A binder for this site on a glutaredoxin family protein from Bacillaceae has to satisfy several kinds of chemistry at once. Aromatic and aliphatic side chains lie on helices beside polar serines and positively charged lysines, and a nearby loop offers both greasy side chains and backbone groups that can hydrogen bond. Our binder is a nanobody. All structures and binding effects here are model predictions, so experiments might tell a different story.

The target sequence: MTTVLYTMDGCSSCQYIRNFLQQQSIQFTEKNIFHHKEYLLELQQLINDITLPILHLDDKVLIGKDILKMFPTTLESF

The starting nanobody: QVQLVESGGGLVQAEGSLRLSCLVSGDGFEYRIKGWYRQAPGKQREFVARIDFDDSIKYADSVRGRFTISKDNSKKTLYLQMGSLQPEDTAVYYCRLGHFDDYWGQGTQVTVSS

Predicted starting complex, target first:
Amino acid sequence: MTTVLYTMDGCSSCQYIRNFLQQQSIQFTEKNIFHHKEYLLELQQLINDITLPILHLDDKVLIGKDILKMFPTTLESF
Amino acid sequence: QVQLVESGGGLVQAEGSLRLSCLVSGDGFEYRIKGWYRQAPGKQREFVARIDFDDSIKYADSVRGRFTISKDNSKKTLYLQMGSLQPEDTAVYYCRLGHFDDYWGQGTQVTVSS
Repeated sequence: MTTVLYTMDGCSSCQYIRNFLQQQSIQFTEKNIFHHKEYLLELQQLINDITLPILHLDDKVLIGKDILKMFPTTLESF
Repeated sequence: QVQLVESGGGLVQAEGSLRLSCLVSGDGFEYRIKGWYRQAPGKQREFVARIDFDDSIKYADSVRGRFTISKDNSKKTLYLQMGSLQPEDTAVYYCRLGHFDDYWGQGTQVTVSS
């Protein structure tokens, strides 16, 4: 089972999603595409338009807010 | 880590308008549920309006058609445009941000005179 979070430097949305996944106790590997060109090449095989953050979960590629929909939480009385 | 500061409250005559702002510092503004609540003297805090993280919007029945919630992601600011104000709208208005966490502002007073 593979769970990879693709990120880049200076990405505040990436920072939020990292914190969210950690709070949900979701195990994942982080791949920062600014640190290693091979991570960008991996992403290009998965999706044409790269907008970070991206979570590759098994056979699913989830972008941005769609990551939150995969792991819903309930805020009572919001 | 996340702070919310409301502004724009004040005294206004009935049928008047006000625009409230909530400036947010910290991460995750776009991804959190954003809302407005209010508390009148002697009453419990009540829901006014929210924008969910998928941008769907909900209003309390008492304000629907008169109030408009909106946001500006680049300015990390949540707004409440209040029109057709009545004395019953007099309250301290609070902005709220949340998802797996929950943050409240300190509130801004709105007073509607008859």

Residues are numbered sequentially along each chain, without an antibody numbering scheme. Each design is made from, and compared with, the best so far, which we call the template.

At the outset, the nanobody's Tyr31 and Phe100 lie against the target's helices, and its Glu30 and Asp55 form salt bridges with the target's Lys65. Its Ile33, Arg50 and Arg96 gather around the target's last residue, Phe78.

The first design makes the mutation I33L in CDR1, and predicted binding is unchanged. Isoleucine touches the target's Phe78, while leucine, which branches farther from the backbone, also reaches Leu75. The extra hydrophobic contact brings no clear benefit here, so the template keeps Ile33.

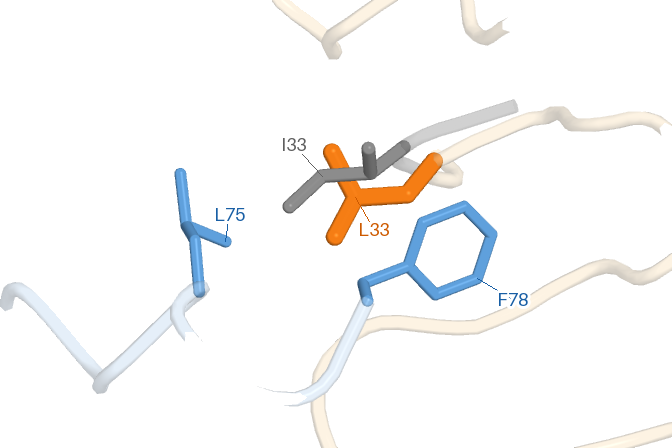
I33L beside the target's Leu75 and Phe78, with the old side chain in gray, the new one in orange and target residues in blue. The close-ups each come from a single predicted structure, whose polar contacts are dashed; the text counts only contacts that most of the models share.

Y31F, also in CDR1, leaves predicted binding about the same. Phenylalanine sits among the same target residues as tyrosine: Ser13, Tyr16, Ile17, Gly64, Lys65 and Leu68. The ring therefore seems to matter more than its hydroxyl. The neighboring Glu30 loses its close packing with the target's Lys65, and Tyr31 stays.

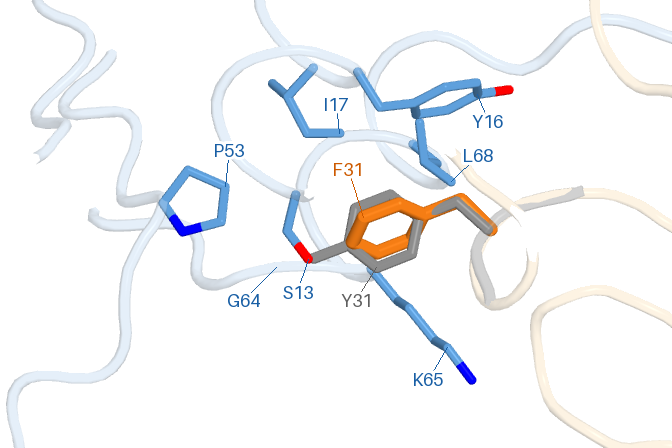
Y31F among target residues including Tyr16, Ile17, Lys65 and Leu68.

With G28E in CDR1, predicted binding is improved. Glycine only grazes the target's Tyr16. Glutamate rests against Tyr16 and Ser13 and hydrogen bonds to Ser12 and the backbone of Ser13, a polar spot that plausibly suits a carboxylate. Elsewhere, the nanobody's Tyr37 gains a hydrogen bond to the Phe78 backbone, and its Phe53 meets the target's Lys69. This design becomes the template.

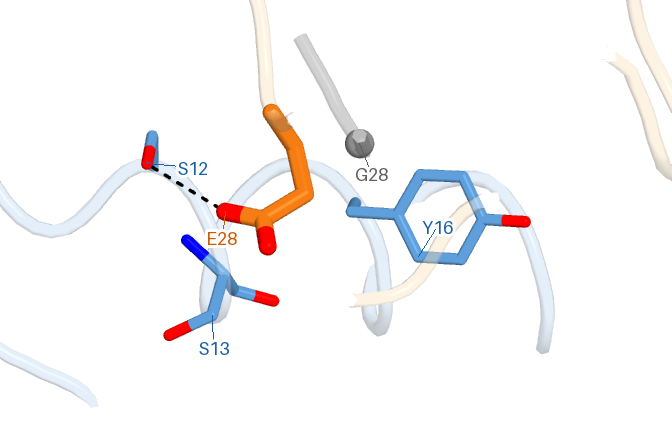
G28E with the target's Ser12, Ser13 and Tyr16.

Pairing G35R in CDR1 with H99R in CDR3 is predicted to destabilize the complex. Arg35 touches the target's Phe78 and bonds to its backbone, where glycine made only glancing contact, but the nanobody's Ile33 loses Leu75 and Phe78, and its Tyr37 loses that backbone bond. Arg99 lies against the target's Phe20, Leu68 and Thr73 without histidine's hydrogen bonds to Tyr16 and Thr73. Either mutation could be responsible, and neither is kept.

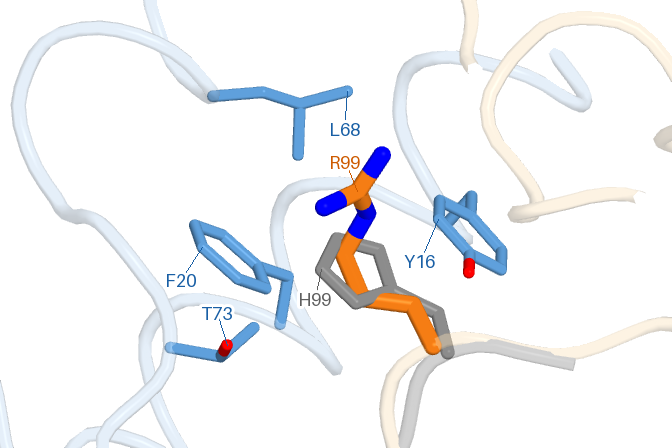
H99R near the target's Tyr16, Phe20, Leu68 and Thr73.

E30Q in CDR1 reduces predicted binding. Glutamine is about the size of glutamate and still touches the target's Lys65, but as a neutral amide it cannot form the salt bridge. The nanobody's His99 also loses its hydrogen bond to Thr73. The missing charge is the likeliest cause, and the template retains Glu30.

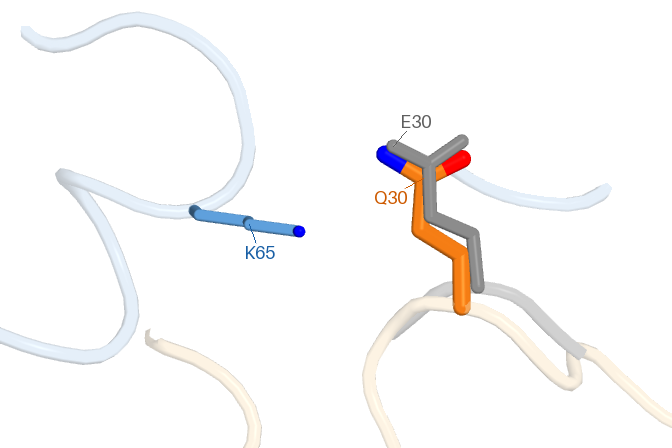
E30Q next to the target's Lys65.

The next design combines Y31H with F100I in CDR3, and predicted binding is sharply reduced. The nanobody can no longer be placed reliably, so only the old contacts can guide us. Tyr31 occupies its largely hydrophobic site, and Phe100 covers the target's Tyr16, Asn19, Phe20 and Gln23. A smaller, more polar ring at one position and no ring at the other may fill these surfaces poorly. Both are discarded.

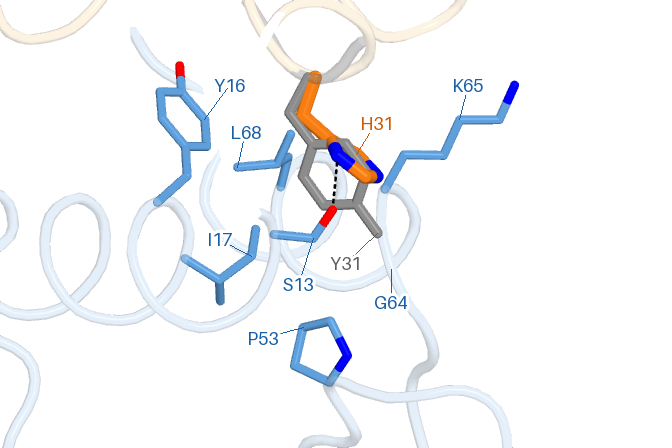
Y31H at the site containing the target's Tyr16, Ile17, Lys65 and Leu68.

G35N together with G98K in CDR3 is predicted to destabilize the complex severely, leaving its arrangement uncertain. Both glycines sit at the fringe of the target's Phe78, and Gly98 also skims Tyr16. Side chains here could crowd the interface or restrict backbone shapes that glycine allows, though the pair cannot tell us which position suffers. The template is unaltered.

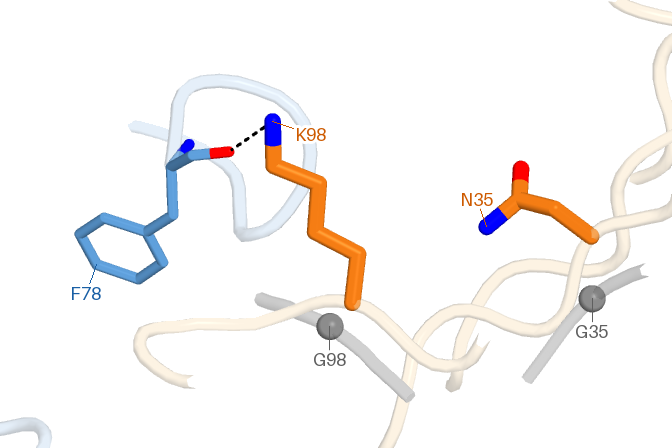
G35N and G98K with the target's Phe78.

Introducing I33F along with R96Y in CDR3 greatly reduces predicted binding, and no dependable model of the complex emerges. In the template, Ile33 contacts the target's Leu75 and Phe78, while Arg96 lies against Phe78 and hydrogen bonds to the Ser77 backbone. The new rings may be too bulky for this shared space, and arginine's charge is gone too. Neither carries forward.

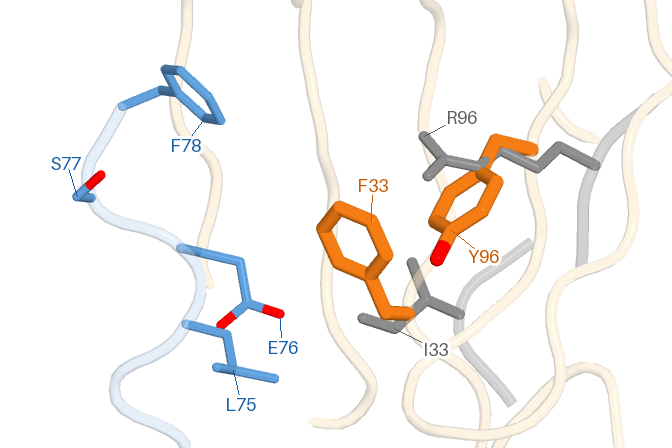
I33F and R96Y along the target's Leu75, Glu76, Ser77 and Phe78.

Y31F returns, now alongside Glu28, and predicted binding is again unchanged. The ring keeps all the same target neighbors, which supports the idea that the hydroxyl is dispensable. With nothing gained, the template keeps tyrosine.

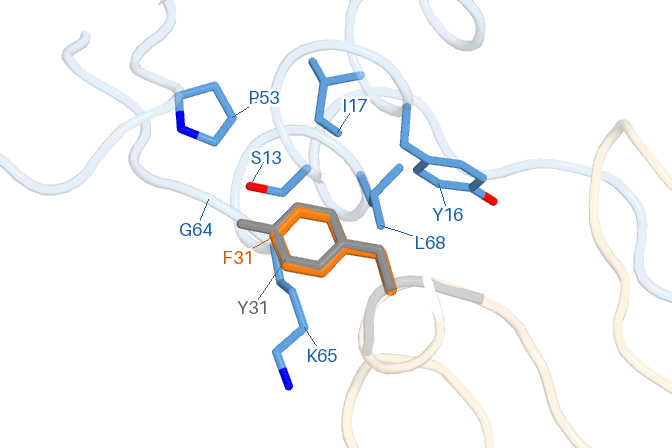
Y31F surrounded by target residues including Ser13, Tyr16, Gly64 and Leu68.

G98M on its own is predicted to destabilize the complex. Despite its length, methionine merely brushes the target's Tyr16. The nanobody's His99 picks up Leu75, but Ile33 and Arg96 lose contact with Phe78, and Tyr37 loses its bond to that residue's backbone. The added side chain appears to disturb the hold on the target's tail, so Gly98 remains.

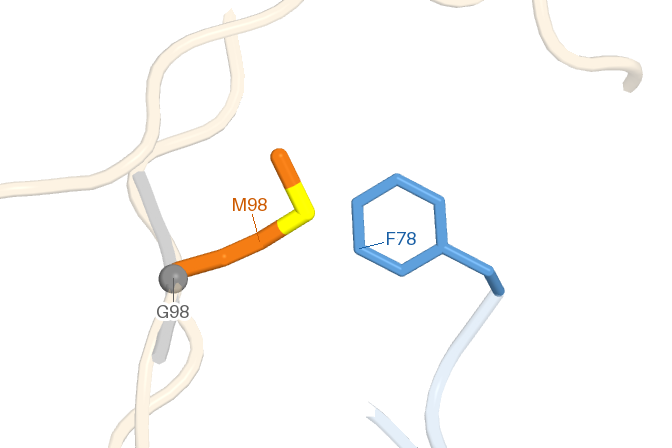
G98M and the target's Phe78.

I33L also returns with Glu28 in place, and this time predicted binding is improved. Both isoleucine and leucine touch the target's Leu75 and Phe78, and a hydrogen bond involving the target's Lys65 is lost at the nanobody's Phe53 while another appears at Tyr31. These contacts do not explain the gain, although leucine may fit this background more comfortably. Leu33 joins the template.

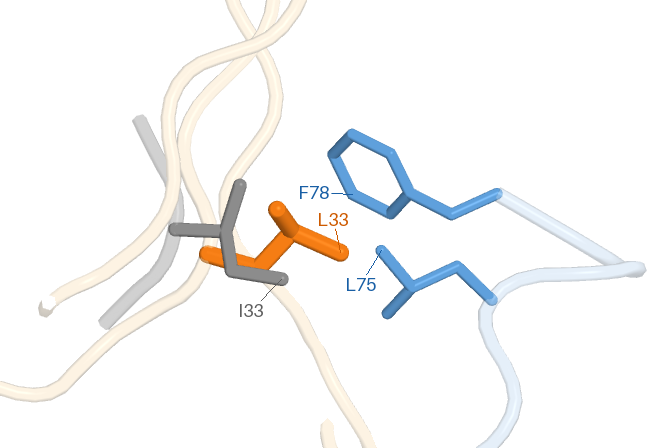
I33L against the target's Leu75 and Phe78.

Making D27A and E30D together in CDR1 is predicted to stabilize the complex. Position 27 has no lasting contact with the target before or after. Asp30 preserves the salt bridge to the target's Lys65 with a shorter side chain, giving up glutamate's packing against it. Phe53 regains its backbone hydrogen bond to Lys65 as Tyr31 loses its own bond there. This comparison cannot divide the credit, and both mutations enter the template.

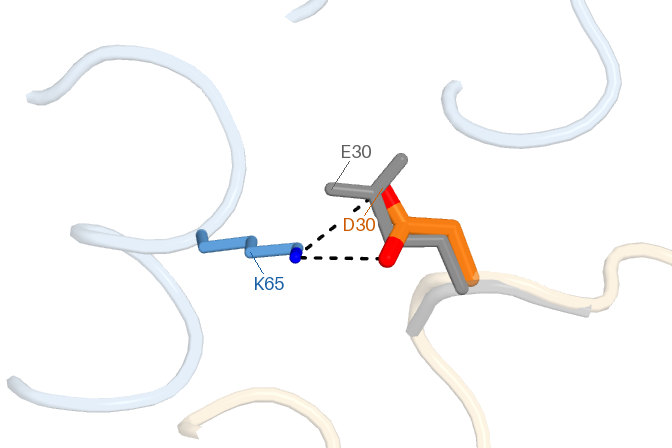
E30D beside the target's Lys65.

With F53V in CDR2 and H99Y, predicted binding is much reduced. Valine keeps the backbone hydrogen bond to the target's Lys65 but loses the ring's contact with Lys65, Leu68 and Lys69. Tyr99 reaches Leu68, whereas histidine in this template only skims Tyr16, Thr73 and Leu75. Uncovering the leucine and the lysines' hydrocarbon stems is a plausible cost, though Tyr99 may contribute. The pair is dropped.

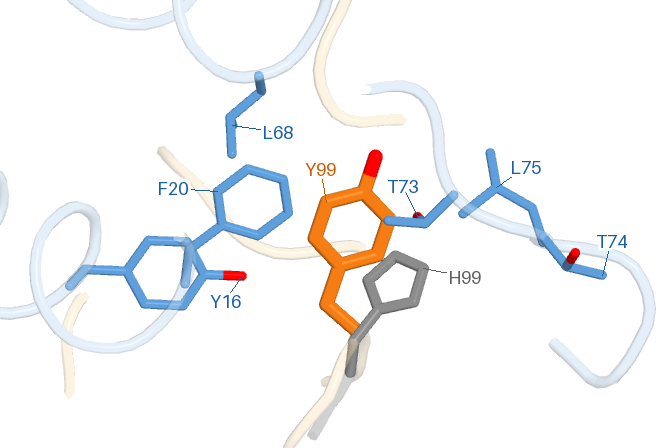
H99Y near the target's Tyr16, Phe20, Leu68, Thr73 and Leu75.

Y31N combined with R50Q in CDR2 is predicted to destabilize the complex strongly, and the nanobody's position becomes unclear. Asparagine is small and polar for the site that Tyr31 fills, and glutamine lacks the reach and charge of Arg50, which rests on the target's Leu75 and Phe78. Either loss could matter, so the template keeps both original residues.

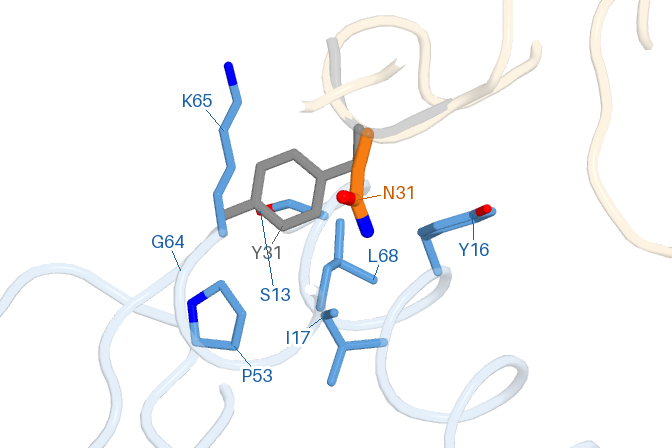
Y31N laid onto the template's pose, with target residues including Tyr16, Ile17 and Leu68.

Next come R32K in CDR1 and R96K, which greatly reduce predicted binding and leave no trustworthy pose. Arg32 lies against the target's Tyr16, and Arg96 against Phe78. Lysine preserves the charge, so the flat guanidinium group, which sits well on aromatic rings, may be what is missed at one or both positions. The arginines stay.

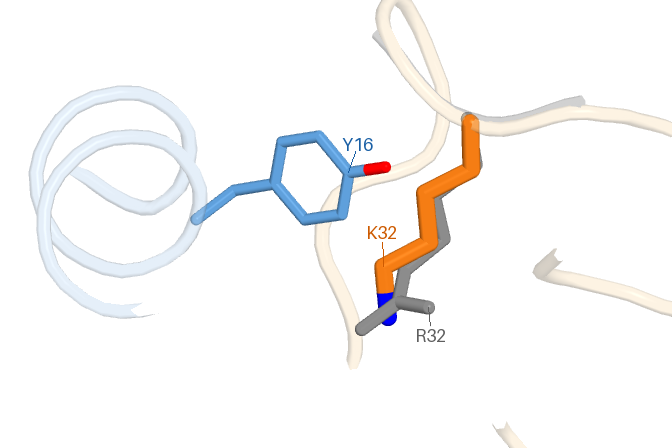
R32K laid onto the template's pose, beside the target's Tyr16.

E28Y brings a large reduction in predicted binding. Tyrosine still touches the target's Ser12, Ser13 and Tyr16, but glutamate's hydrogen bonds disappear, as does the salt bridge from the nanobody's Asp30 to Lys65. New contacts from His99 to the target's Phe20 and Leu68 do not compensate. Covering this spot seems insufficient without the polar bonds, and Glu28 is retained.

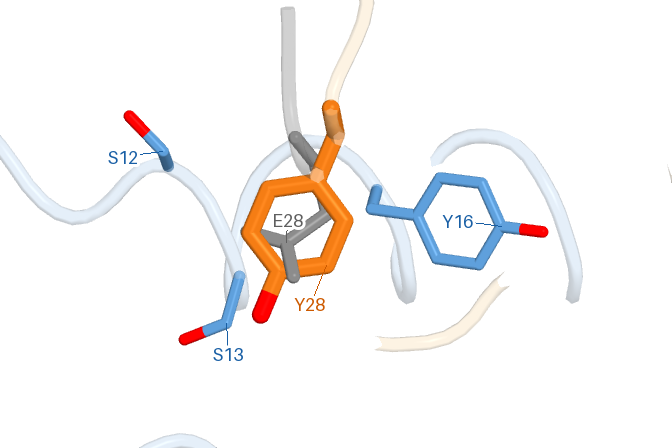
E28Y with the target's Ser12, Ser13 and Tyr16.

D30E restores the original glutamate and is predicted to destabilize the complex. The salt bridge to the target's Lys65 persists and packing against it returns, yet Glu28 loses its hydrogen bonds to Ser12 and Ser13, and Phe53 loses its backbone bond to Lys65. The shorter acid apparently lets these neighbors settle better. Asp30 stays, now with evidence of its own.

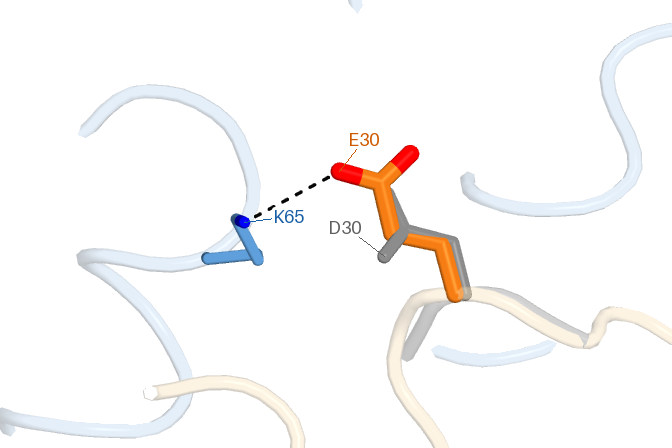
D30E next to the target's Lys65.

Under G35Y, predicted binding is reduced. Tyrosine adds a hydrogen bond to the target's Glu76 that glycine cannot make, and the nanobody's framework residue Phe47 meets Phe78. However, Leu33 and Arg96 both lose Phe78. As with Arg35, a large side chain seems to displace useful contacts, and the template keeps glycine.

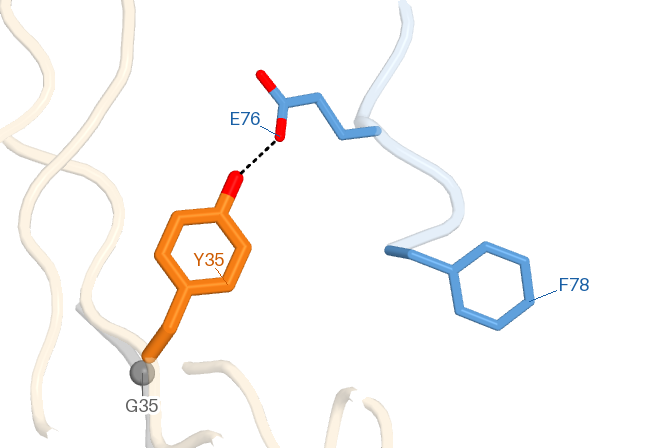
G35Y with the target's Glu76 and Phe78.

The mutation L33Y reduces predicted binding. Tyrosine holds on to the target's Phe78 but not Leu75, which the nanobody's Arg50 also loses, while His99 gains contact with Thr73. An aliphatic side chain probably fits between Leu75 and Phe78 better than a broad ring does, so Leu33 remains.

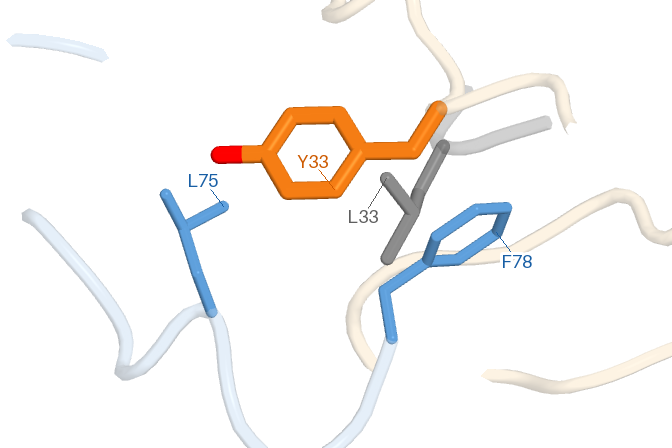
L33Y beside the target's Leu75 and Phe78.

The best design overall carries D27A, G28E, E30D and I33L, all in CDR1. Its predicted binding is greatly improved over the start, and its interface is modelled with confidence.

The final sequence: QVQLVESGGGLVQAEGSLRLSCLVSGAEFDYRLKGWYRQAPGKQREFVARIDFDDSIKYADSVRGRFTISKDNSKKTLYLQMGSLQPEDTAVYYCRLGHFDDYWGQGTQVTVSS

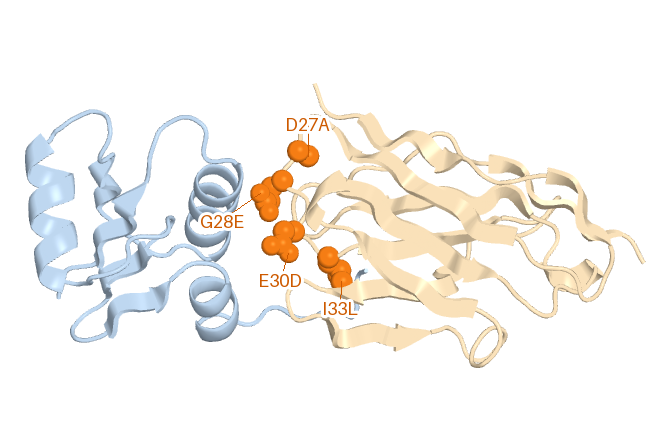
The final complex, with the target in pale blue, the nanobody in pale orange and the side chains that differ from the start as orange spheres.

For this target, the predictions favor acids at the polar spots: glutamate at nanobody position 28 to hydrogen bond with the target's Ser12 and Ser13, and the shorter aspartate at 30 to pair with its Lys65. Between the target's Tyr16, Ile17 and Leu68 they favor an aromatic ring at 31, with tyrosine and phenylalanine serving about equally. Against its Leu75 and Phe78 they favor an aliphatic residue at 33, with leucine ahead once Glu28 is present. Ala27 has no demonstrated role.

The nanobody's Phe53 and Phe100 cover more of the helices, Arg32 meets the target's Tyr16, and Tyr37, Arg50 and Arg96 surround its Phe78. These are sensible to preserve, although none was changed alone. The predictions argue against removing the charge at 30, putting tyrosine at 28 or 33, and replacing Gly35 or Gly98 with bulky side chains, which tend to cost existing contacts with the target's Phe78.